Mutating an antibody Fv against a DUF2190 domain-containing protein

The target, from a Janthinobacterium DUF2190 domain-containing protein: MKHILLSLAFAASFVASPVHAEGAIIGKVVEVRIDFDGKGLVTFADTIVGTQPACAIAGYNHSMSFDAATAGGKAMYAMALLAKSSDATVYGMGKGTCVTYGVVEDASILFLK

The starting Fv, with its heavy chain (HC) and light chain (LC) each numbered sequentially: VH: QVQLQESGPGLVKPSETLSLTCTVSGFSGSFINIHWVRQAPGKGLEWLGVIYSGRTTAYNTPFTSRLTISVDTSKNQFSLKLSSVTAADTAVYYCARDDIAAFEHWGQGTLVTVSS VL: EIVLTQSPDFQSVTPKEKVTITCRASQSVGKNLHWYQQKPDQSPKLLIKHASTLESGIPSRFSGSGSGTDFTLTINSLEAEDAATYYCQQLSRNPLTFGQGTKLEIK

Predicted complex (target, then binder):
């Protein structure tokens, strides 16, 4: 009885719980941008799917941002360049934030397939 | 070196459709977002809408039933159509290109007068 | 809708003075707040983007500051050619909005 009630409560909580607003994409990189201050964009051929954060505007729903002034952002910049030049498929996950540009979702993970 | 140029009739009769074209030159990027903004004589700036490079549009709420923004990519031409115009639609109409939500490039504007 | 309220609506100013224009957003826009100058019979011109970044070709006497809801455009030593109307703009959320404008005139 206790185990069954706990499972039902967990399932109900899981269904009712809010989902993090993060974008995701599997696709080709078509453009890589780096600005003078080290901020940059990786842009995909396809539209980012999932629920992007409210700060991410529709005009940039093909792009994720990175900050190459950081070690992780610099590595993402290098990964984006490699993916673009090799025509590789990338799996990208958004961070659910827009810190780098304010209106573009920040990249959390770039996975080169 | 990016340039935007609005064109279209300067005079439109009430109840007809206002139709303008924005021609973009000097741009070589993969993605471009074009906004339309108007300014009635002696008044402030009013955003009408945008077409994003994926051809998704967004319109300011008062215009959703009357406004169409479109693109002919073969000509790098962006169109504005505003139906059922009245004298209240008399304004200078601008197209503008955004970069990260700021309008760094504007056309020179074209005055459209709605009058019988 | 995010309402942008500028202050003042109008100011008569003397050359060489420091001028401050404020823009208050009804909701936070982070740093996604931009400033434009418009002279009579001309298109608006971008001055400051992303709250504080000076656009290329704009004189260094212009500066911007702020984050969230409160923003300031400053002209540190007014020139006669700075007589114009100034607008703030946001696109943190649709619809895009402008402030009502601040007109500066030379005394």
């Amino acid at each position: 009885m206790k185990h069954i009630l706990l499972s039902l409560a967990f399932a109900a909580s899981f269904v009712a719980s809010p989902v993090h607003a993060e974008g995701a994409i599997i696709g080709k990189v078509v453009e890589v941008r780096i600005d003078f201050d080290g901020k940059g964009l990786v842009t995909f051929a396809d539209t980012i799917v999932g629920t992007q954060p409210a700060c991410a505007i529709a005009g940039y729903n093909h792009s994720m941002s990175f900050d190459a002034a950081t070690a992780g952002g610099k590595a993402m910049y290098a990964m984006a360049l490699l993916a673009k030049s090799s025509d590789a498929t990338v799996y990208g996950m958004g961070k659910g934030t827009c810190v780098t540009y304010g209106v573009v979702e920040d990249a959390s993970i770039l996975f080169l397939k | 070196q990016v340039q935007l140029q609005e064109s279209g009739p300067g005079l439109v009769k009430p109840s007809e459709t206002l139709s303008l074209t924005c021609t973009v030159s000097g741009f070589s990027g993969s993605f471009i977002n074009i906004h339309w903004v108007r300014q009635a004589p002696g008044k402030g700036l009013e955003w009408l809408g945008v077409i994003y490079s994926g051809r998704t549009t967004a319109y300011n709420t008062p215009f959703t039933s009357r406004l169409t923004i479109s693109v002919d990519t073969s000509k790098n031409q962006f169109s504005l159509k505003l139906s059922s115009v009245t004298a209240a639609d008399t304004a200078v109409y601008y197209c503008a290109r955004d970069d990260i939500a700021a309008f760094e490039h504007w056309g020179q504007g074209t005055l459209v007068t709605v009058s019988s | 809708e995010i309402v942008l309220t500028q202050s003042p609506d109008f100011q008569s100013v003397t050359p060489k003075e420091k001028v401050t224009i404020t823009c208050r957003a009804s909701q936070s826009v982070g740093k996604n707040l931009h400033w434009y100058q418009q002279k009579p019979d001309q298109s608006p011109k971008l001055l400051i983007k992303h709250a504080s970044t000076l656009e290329s070709g704009i004189p260094s006497r212009f500066s911007g500051s702020g984050s969230g809801t409160d923003f300031t455009l400053t002209i540190n030593s007014l020139e006669a050619e700075d007589a114009a109307t100034y607008y703030c703009q946001q696109l943190s959320r649709n619809p895009l909005t402008f402030g009502q404008g601040t007109k500066l005139e030379i005394k």

Every structure and every effect on binding described here comes from a computed model of the complex, not from measurement.

1. The first candidate carries HC N33→G and HC D99→E. In the starting design, HC N33 grazes target G59 and Y60, and HC D99 forms a salt bridge with target R33. Predicted binding is greatly reduced. No reliable binding mode emerges, so the cause is uncertain: the longer glutamate may misplace the charge, or glycine may loosen CDR-H1.

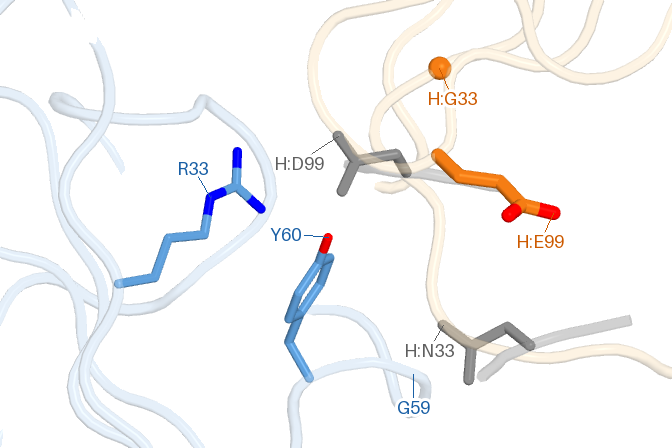
HC D99→E and HC N33→G beside target R33, G59 and Y60, with old side chains gray, new ones orange and target residues blue. Each close-up shows one of several predicted models, with close polar atoms joined by dashes; a bond that most other predictions lack is treated as absent in the text.

2. HC S30→K replaces a serine whose backbone hydrogen-bonds to target E31, and HC A101→M replaces an alanine lightly touching target I57, Y60 and V103. Computed binding falls far below that of the starting design. The Fv cannot be placed with confidence, perhaps because one or both long side chains lack room.

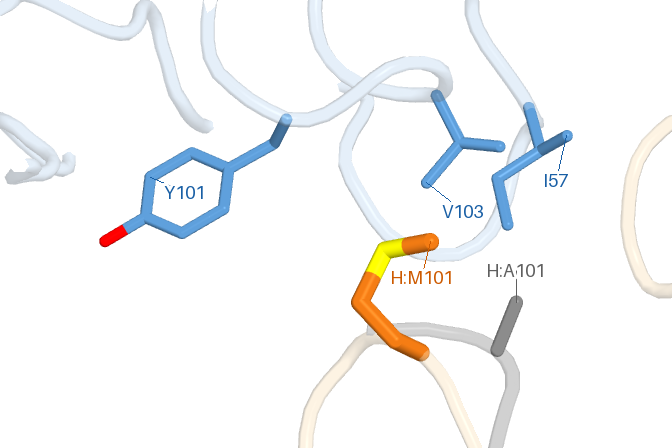
HC A101→M, overlaid on the earlier design's pose, with target I57, Y101 and V103.

3. The same two residues, near target E31 and target I57, Y60 and V103 respectively, now undergo HC S30→T and HC A101→G. Predicted binding is improved, and both mutations are carried forward in the best design so far. HC T30 brushes target V30 and E31, while HC G101 makes no lasting contact. These contacts do not explain the gain, although glycine might let CDR-H3 settle more comfortably.

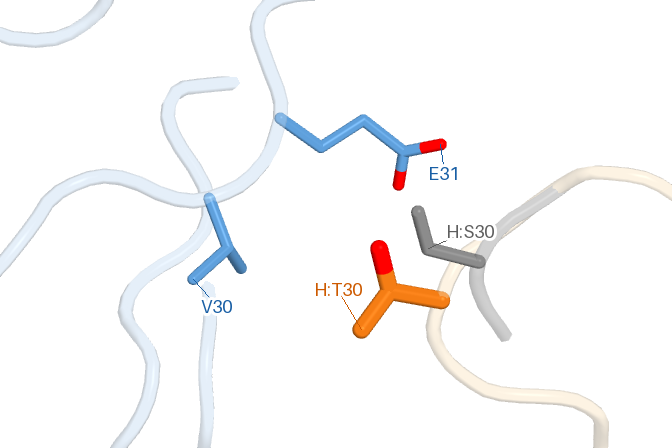
HC S30→T next to target V30 and E31.

4. This candidate combines HC F31→N with HC I100→D. HC F31 rests against target T43 and H62, while HC I100 lies against target Y60 and Y101 and hydrogen-bonds to Y60 through its backbone. The pair is computed to be strongly unfavorable. No dependable complex is modelled, plausibly because small polar groups give up nonpolar packing and are costly to bury.

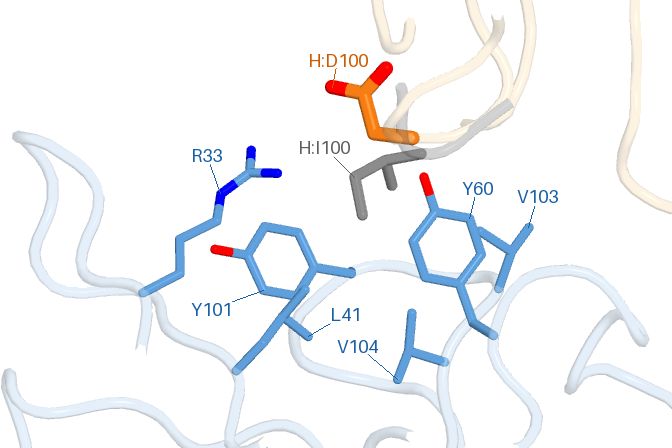
HC I100→D, overlaid on the earlier design's pose, among target R33, L41, Y60, Y101, V103 and V104.

5. HC Y52→M changes the ring that covers target A58 and G59, and HC D99→K changes the salt-bridge partner of target R33. The result is a much poorer predicted binder, with no well-defined position on the target. Placing a positive lysine opposite arginine is a likely cause, though loss of the ring may contribute.

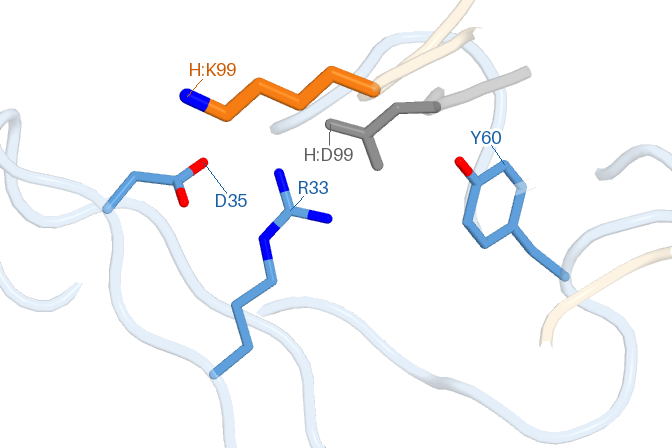
HC D99→K with target R33, D35 and Y60.

6. Next come HC N33→T and HC I100→Y. In the best design so far, HC N33 sits against target G59 and hydrogen-bonds to its backbone, and HC I100 contacts target Y60 and Y101. Computed binding drops steeply, and the docking becomes uncertain. Threonine may not reach the target backbone, and tyrosine may push a hydroxyl into a largely nonpolar site.

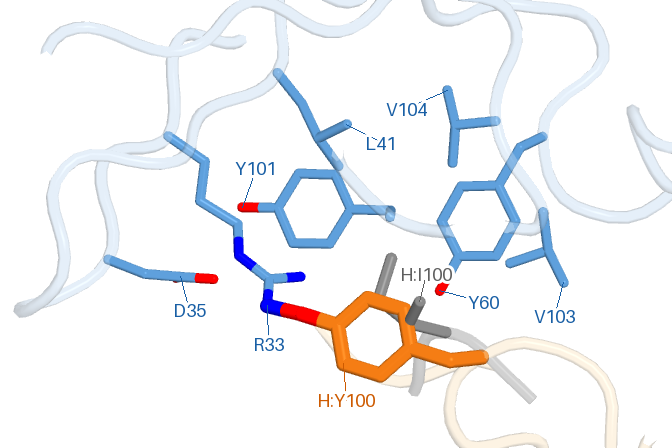
HC I100→Y among target R33, D35, L41, Y60, Y101, V103 and V104.

7. HC I100→N alters the same contact with target Y60 and Y101, while LC S92→M alters a residue just touching target I57. Together they are predicted to destabilize the complex severely. No trustworthy contacts can be read, but the result fits candidates 4 and 6 in suggesting that polar groups do not suit HC position 100.

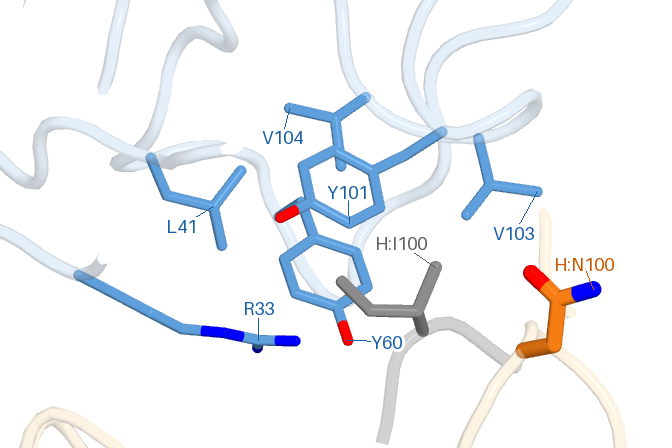
HC I100→N surrounded by target R33, L41, Y60, Y101, V103 and V104.

8. The mutations here are HC T30→S, HC Y52→L and HC R55→G. The threonine skims target V30 and E31, the tyrosine covers target A58 and G59, and the arginine hydrogen-bonds to target H62. Predicted binding is sharply reduced. HC S30 only grazes target E31, HC L52 still meets target A58 and G59, and HC G55 has no stable contact. The lost hydrogen bond, a more flexible CDR-H2 and the missing flat ring could all contribute.

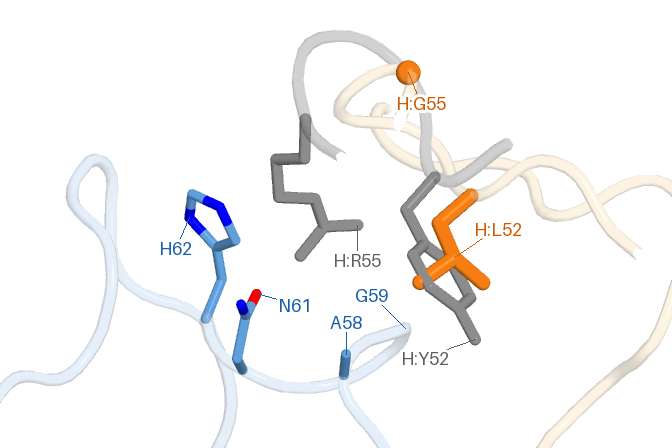
HC Y52→L and HC R55→G facing target A58, G59, N61 and H62.

9. HC T30→S, beside target V30 and E31, is now paired with HC F31→Y, at the ring lying on target T43 and H62. Computed binding goes down. The backbone of HC S30 hydrogen-bonds to target E31, but HC Y31 trades target T43 for V30 while keeping H62. LC N32 also loses its hydrogen bond to the backbone of target G102. The added hydroxyl may displace the ring and nudge the Fv.

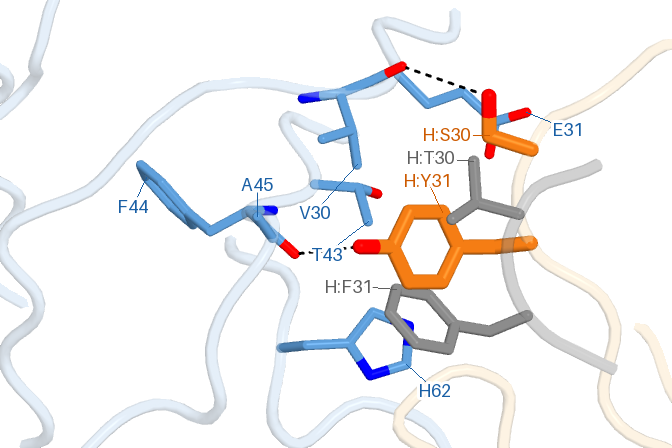
HC F31→Y and HC T30→S with target V30, E31, T43, F44, A45 and H62.

10. Aromatic rings are introduced by HC I100→F, against target Y60 and Y101, and LC L91→Y, against target I57. This is a poorer predicted binder. HC F100 adds contacts with target R33, L41, V103 and V104, and LC Y91 adds target G59. The Fv shifts, however: HC F31 leaves target T43 and H62 for E31, HC Y52 exchanges target A58 for H62, and HC S53 hydrogen-bonds to target E31. The extra bulk seems to win contacts at the expense of the overall fit.

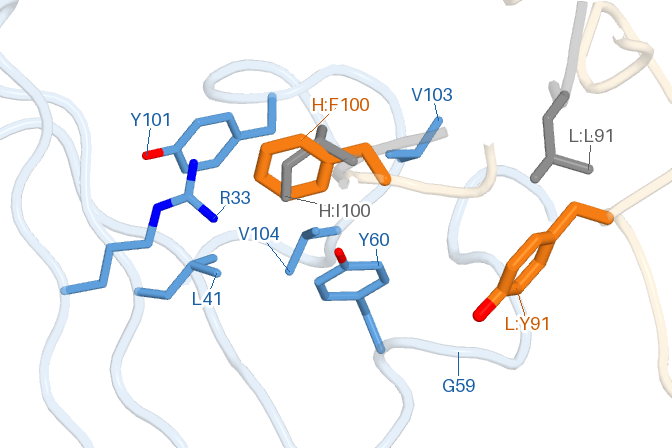
HC I100→F and LC L91→Y with target R33, L41, G59, Y60, Y101, V103 and V104.

11. LC L91→W changes the leucine resting on target I57, and LC R93→F changes an arginine with no regular partner on the target. The combination is computed to be unfavorable. LC W91 still meets target I57, and LC F93 finds no steady contact. The contacts offer no clear explanation, although a large ring at LC position 91 again accompanies a loss.

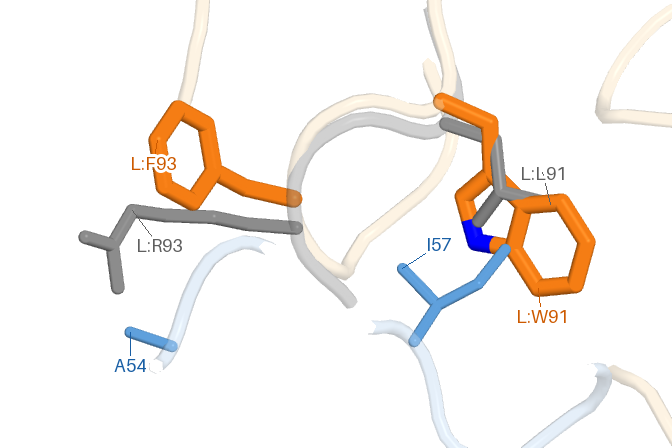
LC L91→W and LC R93→F near target A54 and I57.

12. This candidate joins HC T30→S, HC R55→G and LC K31→N. HC T30 lightly contacts target V30 and E31, HC R55 hydrogen-bonds to target H62, and LC K31 has no consistent contact. Predicted binding is greatly reduced, leaving no convincing arrangement of the complex. Both HC mutations also occur in candidate 8, which casts suspicion on them without separating their effects.

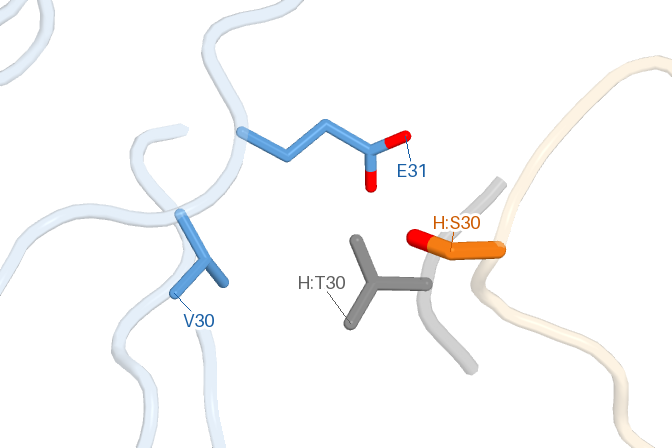
HC T30→S, overlaid on the earlier design's pose, beside target V30 and E31.

13. Within CDR-H2, HC Y52→T replaces the ring over target A58 and G59, and HC R55→Y replaces the hydrogen-bond partner of target H62. The mutations are predicted to destabilize the complex. HC T52 reaches only target G59, and HC Y55 makes no sustained contact. Thinner coverage of this target loop is a reasonable explanation.

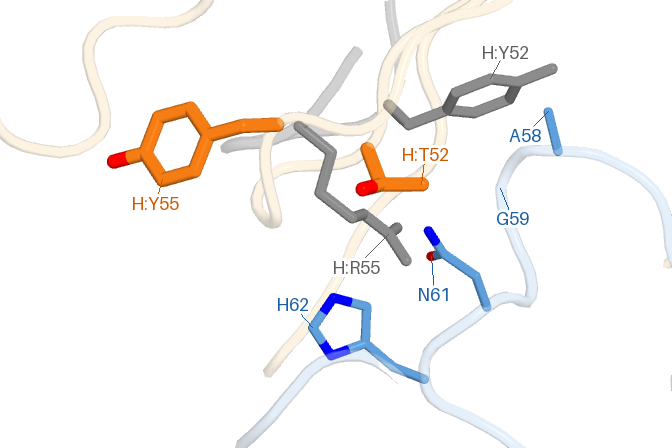
HC Y52→T and HC R55→Y opposite target A58, G59, N61 and H62.

14. HC G29→Y, HC R55→L and HC I100→M are made together. The old residues respectively graze target E31, hydrogen-bond to target H62 and lie against target Y60 and Y101. Computed binding declines. HC Y29 still only grazes target E31, and HC L55 brushes target A45 and H62. HC M100 extends to target L41, V103 and V104, and HC D99 gains a hydrogen bond to target Y60. These gains may be outweighed by the loss of hydrogen bonds from HC R55 to target H62 and from LC N32 to target G102.

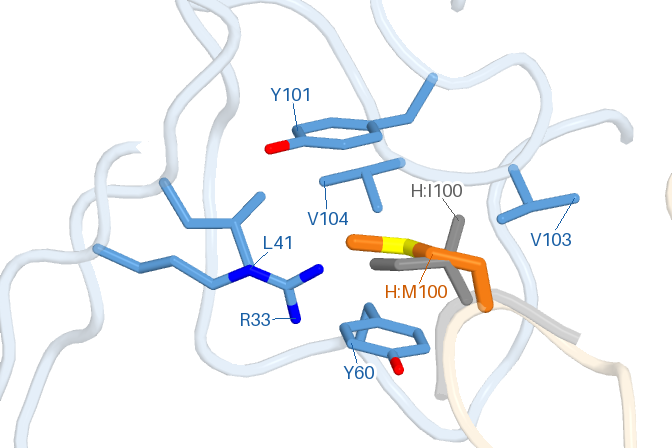
HC I100→M amid target R33, L41, Y60, Y101, V103 and V104.

15. HC D98→E lengthens an acid that now only skims target Y60, and LC P95→Y replaces a proline with no steady target contact. The candidate is a better predicted binder and becomes the best design so far, keeping both mutations. HC E98 lightly touches target I57 and Y60, and LC Y95 has no lasting contact, but LC N94 gains a hydrogen bond to the backbone of target A58. The benefit may be indirect, with removal of the proline letting CDR-L3 adjust.

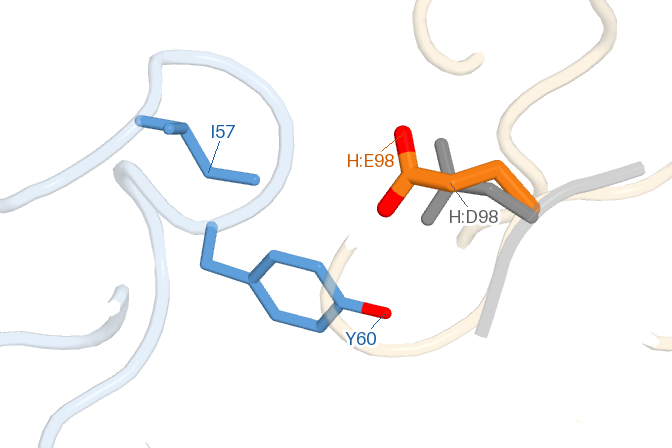
HC D98→E beside target I57 and Y60.

16. The next pair is HC R55→F and HC D99→T. In the best design so far, HC R55 no longer contacts the target consistently, whereas HC D99 pairs with target R33 and hydrogen-bonds to target Y60. The change is computed to be highly unfavorable. HC F55 is likewise unengaged, and HC T99 makes only glancing contact with target R33 and Y60. Loss of the aspartate's salt bridge and hydrogen bond is the likeliest cause, consistent with candidates 1 and 5.

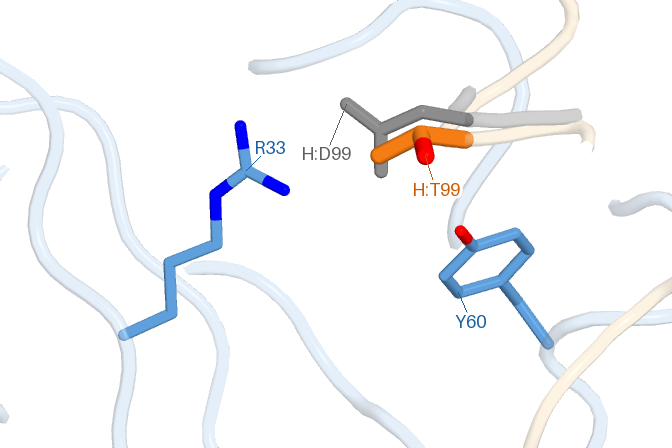
HC D99→T with target R33 and Y60.

17. This candidate carries HC T56→D, HC I100→L and LC R93→K. Of the old residues, only HC I100 engages the target steadily, at Y60 and Y101. Computed binding goes up, and all three mutations are kept. HC L100 retains the packing and backbone hydrogen bond and adds target V103, while HC D56 grazes target N61. LC K93 lies against target A54 and forms a backbone-to-backbone hydrogen bond with target A58. Meanwhile LC N94 loses its bond to target A58, and LC N32 its packing against target G102. Leucine's shape and a closer CDR-L3 may both help, but their effects cannot be separated.

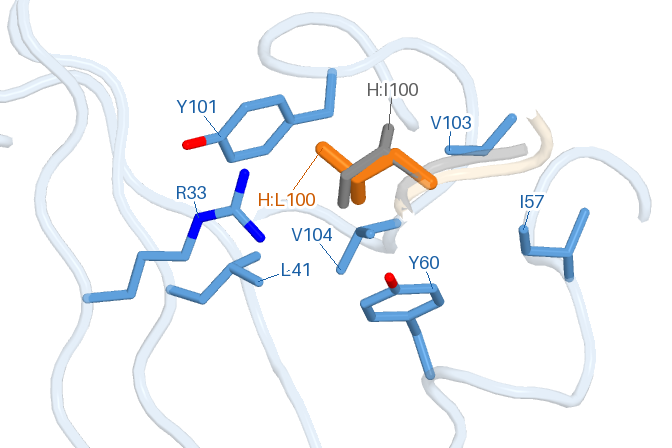
HC I100→L among target R33, L41, I57, Y60, Y101, V103 and V104.

Candidate 17 is the best design overall and a far better predicted binder than the starting Fv. It carries HC S30→T, T56→D, D98→E, I100→L and A101→G, together with LC R93→K and P95→Y.

Its sequence: VH: QVQLQESGPGLVKPSETLSLTCTVSGFSGTFINIHWVRQAPGKGLEWLGVIYSGRDTAYNTPFTSRLTISVDTSKNQFSLKLSSVTAADTAVYYCAREDLGAFEHWGQGTLVTVSS VL: EIVLTQSPDFQSVTPKEKVTITCRASQSVGKNLHWYQQKPDQSPKLLIKHASTLESGIPSRFSGSGSGTDFTLTINSLEAEDAATYYCQQLSKNYLTFGQGTKLEIK

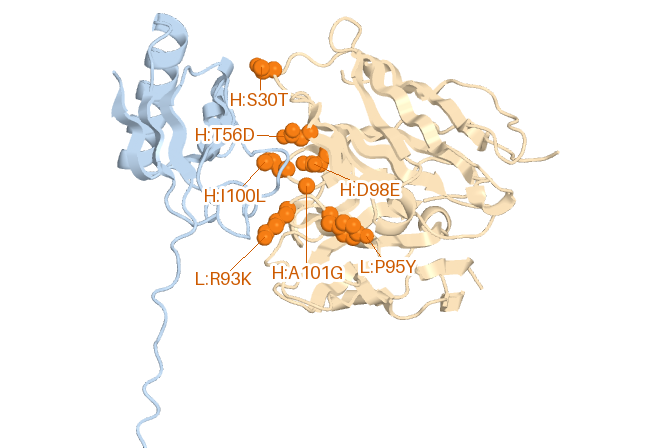
The whole final complex, with the target pale blue, the Fv pale orange and side chains that differ from the start as orange spheres.

Against this target, the predictions favor a CDR-H3 with aspartate at HC 99, to engage target R33 and Y60, and a branched aliphatic residue such as leucine at HC 100, to fit against target Y60, Y101 and V103. Alongside these, they favor phenylalanine at HC 31 on target T43 and H62, tyrosine at HC 52 over target A58 and G59, and threonine at HC 30 by target V30 and E31, paired with glycine at HC 101. The preferred light chain places LC N32 at target G102 and V103, LC L91 on target I57, and LC K93 along target A54 and A58. HC R97 sits near the like charge of target R33, a possible cost that is untested.

Because the mutations come in groups, each single-position preference is an inference. With that limit, the predictions argue against replacing HC D99, putting polar groups at HC 100, removing the rings at HC 31 and 52, or introducing glycine at HC 55. They also disfavor aromatic bulk at HC 100 and LC 91, where added contacts need not improve predicted binding.